Designing a minibinder against a Sphingomonas DUF3168 domain-containing protein

Target sequence: MSSPIAAAELGIFDALSAGVTLAPVFQDVPDGTTAPIVILAELSGDPIGGKGSRSLRLSLTVTTEVWQEQRQPILDLQEEVRVAIDGRKLLVDGYEVTMISAGSEARQVGPAQYFGTSTFDGFVTPA

Starting binder sequence: SKKRSPEEFKELLKEFDGEMKKFSRESLDFGVRYVKSGGKLQDVIDLFTQIGLFMVDNMGNNEEEKKALKKIMEKHLKPLIEKVVKKAQ

All structures here are computed, and whether binding rises or falls is likewise a prediction, untested by experiment.

1. The starting design is the template, the best so far. What happens if we change its Phe30 to Ser? This first-helix ring packs against target Thr98, Ile100, Asp121, Gly122 and Phe123. Result: Predicted affinity decreases sharply, and the variant cannot be placed reliably on the target. Serine is probably too small and polar to cover this largely nonpolar strand surface.

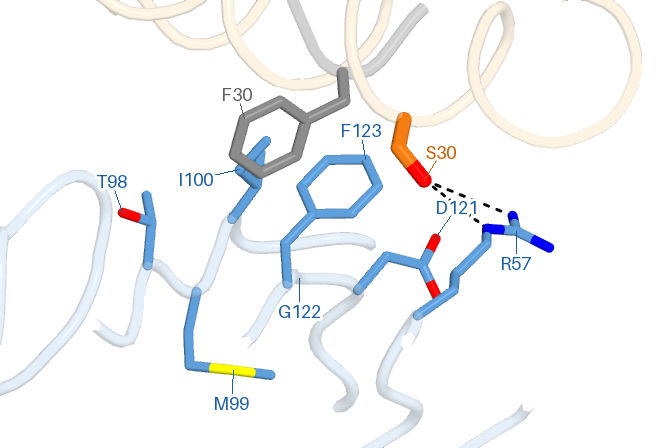
Phe30 to Ser near target Ile100 and Phe123, with the old side chain gray, the new one orange and target residues blue. Here and below, any dashes link polar atoms that lie close in one sampled model; only those that persist from model to model count as bonds in the text.

2. What about binder Arg33 to Ser? The arginine lies against target Ile100, hydrogen-bonds to the Ser101 backbone and forms a salt bridge with Asp121. Result: The variant is inferior by the score. Ser33 only grazes Ile100, and apparently lacks the reach and charge to replace either polar link.

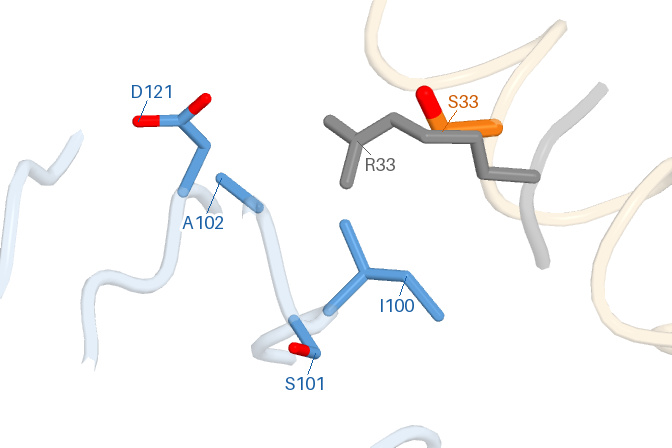
Arg33 to Ser, with target Ile100, Ser101 and Asp121.

3. How does the binder respond to Glu19 to Arg with Phe30 to Ile? Glu19 touches target loop residue Gly49, while Phe30 covers the patch around Ile100. Result: Predicted affinity decreases greatly. Arg19 still meets Gly49, but Ile30 misses Thr98 and Gly122. A branched side chain may be a poor substitute for a broad ring, though Arg19 could contribute.

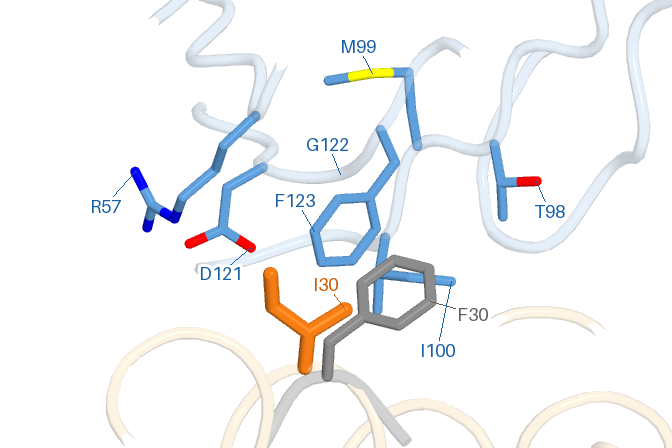
Phe30 to Ile, with target Thr98, Ile100, Gly122 and Phe123.

4. In the binder's second helix, what follows from Gln50 to Leu and Met59 to Phe? Gln50 rests on target Thr125 and hydrogen-bonds to the Pro126 backbone; Met59 touches Gly49. Result: Superior by the score, this variant becomes the template. Leu50 keeps Thr125 without the hydrogen bond, Phe59 keeps Gly49, and binder Phe48 now reaches target Phe123. Added nonpolar packing may explain the gain, but neither substitution is isolated.

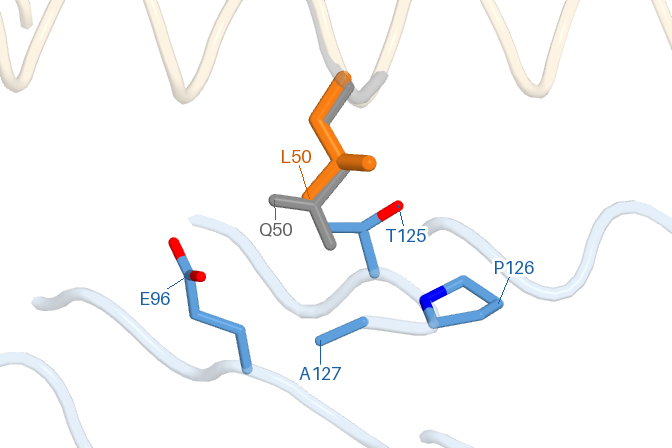
Gln50 to Leu, with target Thr125 and Pro126.

5. What if we combine binder Lys22 to Ile and Tyr34 to Glu? Lys22 has no lasting target contact, whereas Tyr34 packs against target Gly87 and Ile100. Result: There is a large decrease in predicted affinity, and no dependable bound arrangement emerges. Replacing a ring with a charge beside Ile100 is a plausible cause, although Ile22 cannot be excluded.

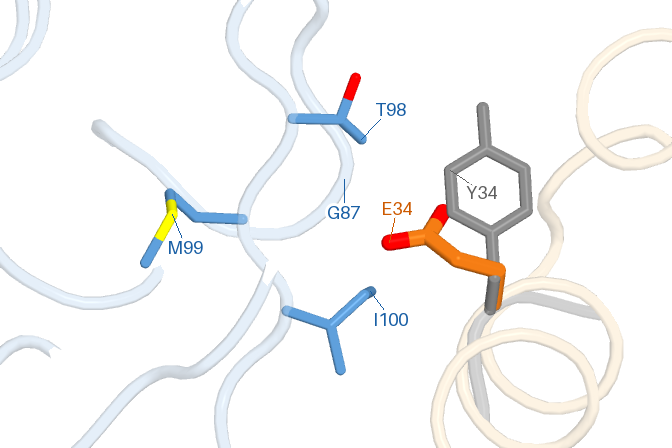
Tyr34 to Glu, overlaid on the template's pose, with target Gly87 and Ile100.

6. Where do binder Phe30 to Thr and Arg33 to Leu take us? Both original residues touch target Ile100 and Asp121, among others. Result: The variant is far inferior by the score. Thr30 retains only Ile100 and Phe123, while Leu33 merely brushes Ile100, Ser101 and Ala102. Reduced packing and the missing salt bridge probably both matter.

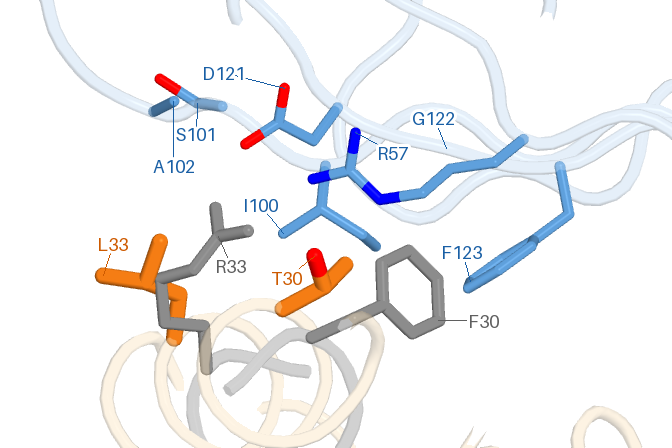
Phe30 to Thr and Arg33 to Leu, with target Ile100, Ser101, Asp121 and Phe123.

7. What do binder Glu19 to Asp and Leu47 to Met do? Glu19 contacts target Gly49, and second-helix Leu47 only skims Glu96, Thr98, Phe123 and Thr125. Result: Predicted affinity decreases. The shorter Asp19 hardly reaches Gly49 and Gly50, yet Met47 settles against Thr98 and Phe123. With these opposing changes, the contacts give no clear explanation.

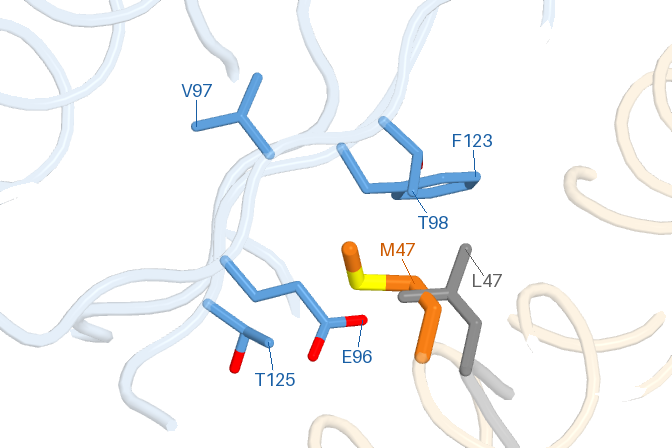
Leu47 to Met, with target Thr98 and Phe123.

8. Consider Gly38 to Phe, Thr49 to Arg and Pro79 to Glu, one in each binder helix. None of the old residues steadily touches the target, so what should we expect? Result: Predicted affinity increases, and all three substitutions enter the template. Phe38 lies against target loop residues Asp86 and Gly87, while Arg49 and Glu79 stay out of contact. Binder Tyr34 gains a hydrogen bond to the Gly87 backbone and Ser27 one to Arg57, though Phe30 leaves Thr98. The new ring plausibly extends the interface, but its share is uncertain.

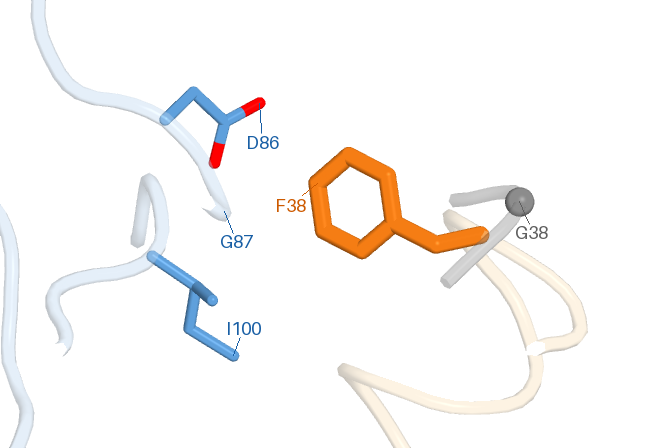
Gly38 to Phe, with target Asp86 and Gly87.

9. What is the effect of binder Lys71 to Glu, a charge reversal at a third-helix position with no regular target contact? Result: Predicted affinity is essentially unchanged, and the template keeps Lys71. Glu71 also stays clear of the target, which probably explains the indifference.

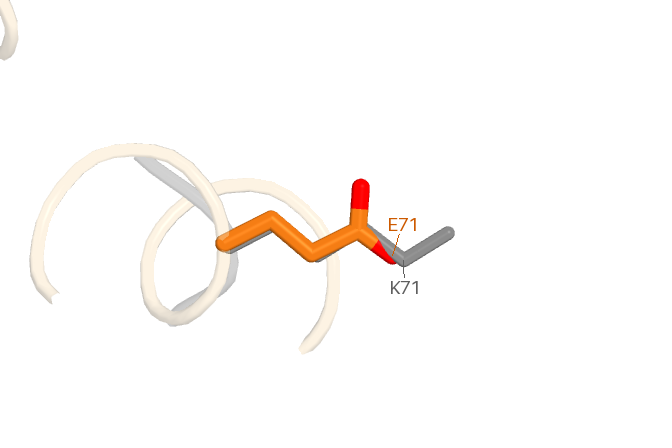
Lys71 to Glu, with no target residue near enough to draw.

10. How does binder Phe54 to Ser fare? In the current template, this second-helix ring packs only against target Pro126. Result: The variant is superior by the score and is our new template. Ser54 hydrogen-bonds to target Ser55. At this polar loop, a small hydroxyl group seems to fit better than a bulky ring.

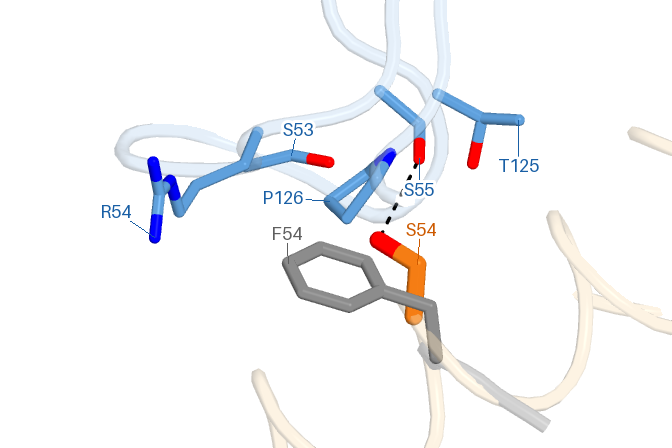
Phe54 to Ser, with target Ser55 and Pro126.

11. What comes of binder Phe38 to Gly with Leu50 to Arg? Phe38 covers target Asp86 and Gly87; Leu50 sits against Thr125 and Ala127. Result: By the score, the pair is inferior. Arg50 forms a salt bridge with target Glu96, but Gly38 loses contact and Tyr34 its hydrogen bond to Gly87. The new charge pair apparently cannot repay the packing lost at two positions.

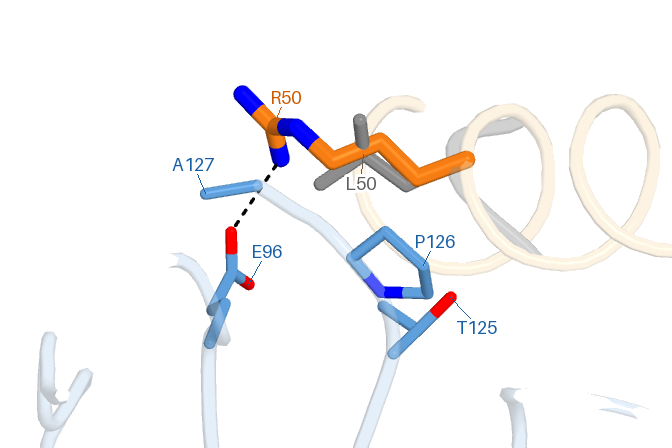
Leu50 to Arg, with target Glu96, Thr125 and Ala127.

12. And binder Ile51 to Trp with Asn58 to Tyr? Ile51 nestles among target Ile48, Phe123 and Thr125, and Asn58 hydrogen-bonds to the Gly49 backbone. Result: Predicted affinity decreases steeply. Trp51 instead hydrogen-bonds to target Ser53, Tyr58 lies against Lys51 and Gly52, and binder Glu26 loses its salt bridge with Arg57. The larger side chains may push the binder out of register.

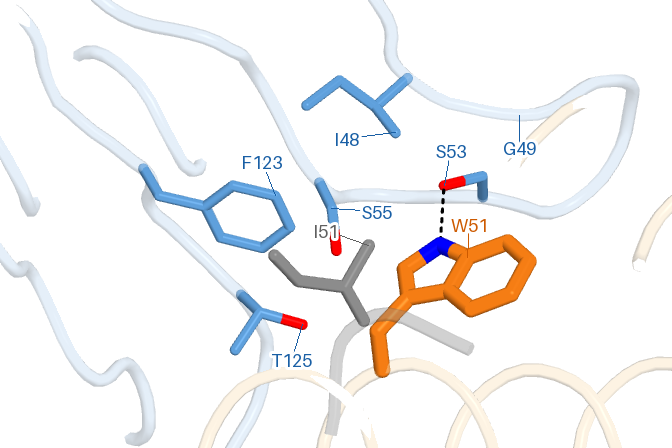
Ile51 to Trp, with target Ile48, Ser53, Phe123 and Thr125.

13. What happens with binder Phe30 to Tyr, Arg33 to Met and Phe38 to Met? Phe30 and Arg33 share target Ile100 and Asp121, while Phe38 meets Asp86 and Gly87. Result: This combination is inferior by the score. Tyr30 preserves the ring's contacts, Met33 holds only Ile100, and Met38 touches Gly87 and Ile100. Losing the arginine's polar links would fit variant 2, though the other substitutions may contribute.

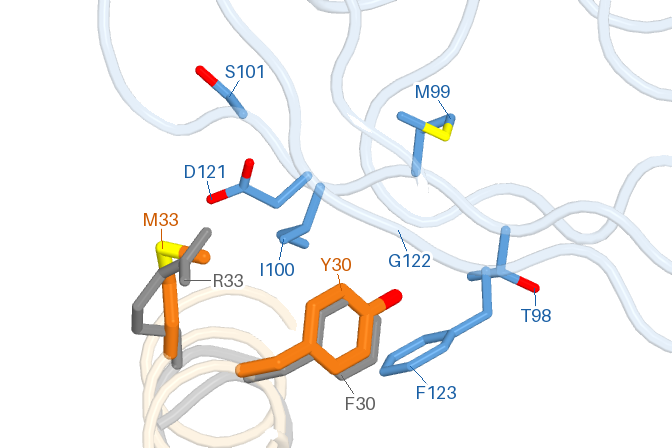
Phe30 to Tyr and Arg33 to Met, with target Ile100, Ser101, Asp121 and Phe123.

14. What about binder Phe30 to Pro and Leu47 to Lys? Both old residues pack against target Phe123, with Phe30 also on Ile100 and Leu47 on Thr98. Result: A large decrease in predicted affinity follows, with no trustworthy placement on the target. Proline probably disturbs the helix as well as removing the ring, and lysine would bring charge to a nonpolar contact.

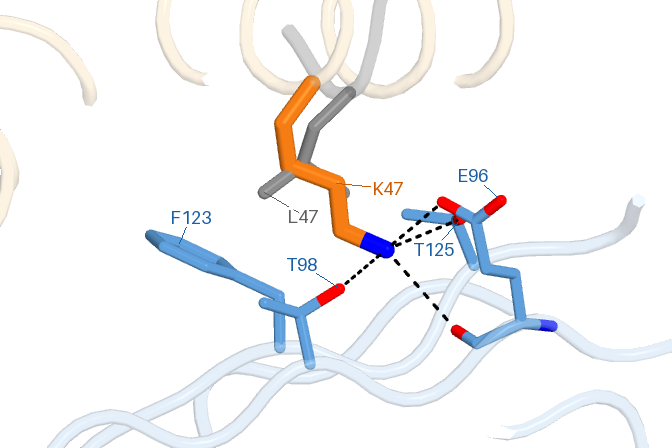
Leu47 to Lys, with target Thr98 and Phe123.

15. How does the design take binder Glu19 to Tyr, where the glutamate touches target Gly49? Result: The score is about level, so Glu19 stays. Tyr19 reaches both Gly49 and Gly50, suggesting that extra contact at this edge is worth little.

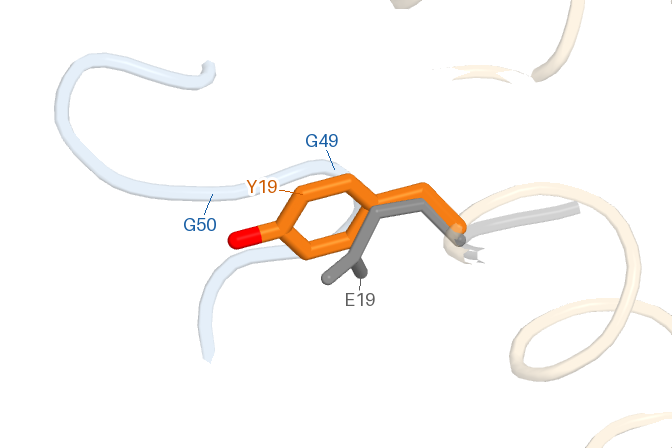
Glu19 to Tyr, with target Gly49 and Gly50.

16. What do we get from binder Phe30 to Glu and Phe38 to Leu? The first ring spans target Ile100, Asp121, Gly122 and Phe123; the second, Asp86 and Gly87. Result: The variant is markedly inferior by the score. Glu30 touches Phe123 and forms a salt bridge with target Arg57, while binder Glu26 loses its own. Glu30 also sits near the like-charged Asp121, and Leu38 scarcely touches the target. Repulsion and thinner packing probably combine.

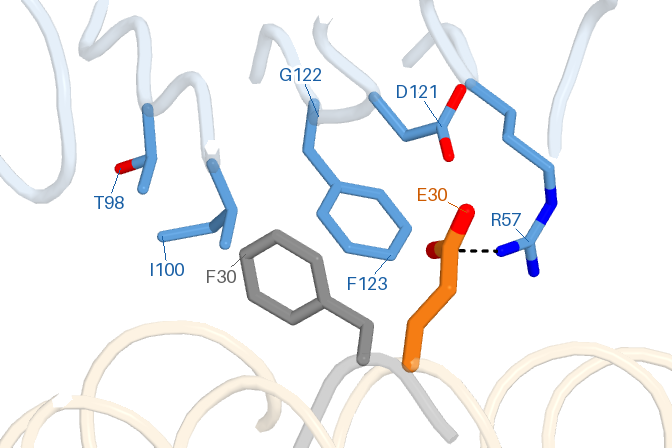
Phe30 to Glu, with target Arg57, Asp121 and Phe123.

17. What does binder Phe59 to Ser do, given that the ring rests on target Gly49? Result: Predicted affinity hardly moves, and the template retains Phe59. Ser59 makes no persistent contact, so the ring seems dispensable. This hints, without proof, that Leu50 mattered more in variant 4.

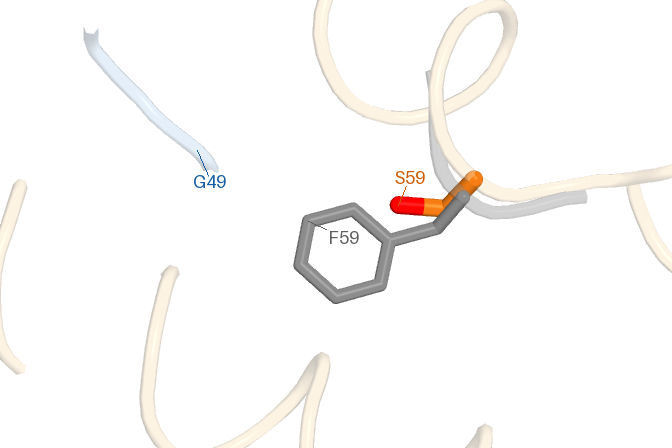
Phe59 to Ser, with target Gly49.

The best design overall is variant 10, carrying Gly38 to Phe, Thr49 to Arg, Gln50 to Leu, Phe54 to Ser, Met59 to Phe and Pro79 to Glu. It is far superior to the start by the score, and its interface is modelled with confidence.

Final binder sequence: SKKRSPEEFKELLKEFDGEMKKFSRESLDFGVRYVKSFGKLQDVIDLFRLIGLSMVDNFGNNEEEKKALKKIMEKHLKELIEKVVKKAQ

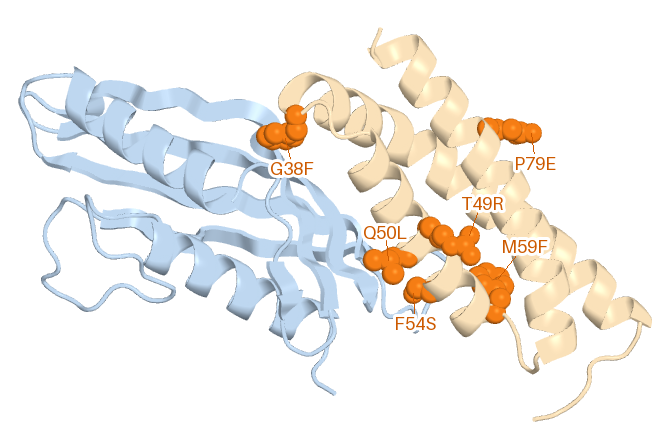
The final complex, with the target pale blue, the binder pale orange and side chains that differ from the start as orange spheres.

What does this target want? The predictions favor nonpolar cover over its Ile100 and Phe123 surface, centered on an aromatic ring at binder position 30, with Phe23, Leu47, Phe48 and Ile51 also meeting Phe123. They favor binder Tyr34 and Phe38 at the target's Gly87 loop and Leu50 by Thr125, though these preferences come from combined substitutions.

Around that packing, they favor well-placed polar partners: binder Arg33 for target Asp121 and the Ser101 backbone, and a small Ser54 for Ser55. The best design also keeps binder Glu26 and Ser27 on target Arg57, and Asn58 on the Gly49 backbone. Binder positions 19, 59 and 71 tolerate the single substitutions tried. The predictions argue against small or charged residues at position 30, against removing Arg33, against added bulk at 51 and 58 together, and against giving up packing for a new salt bridge.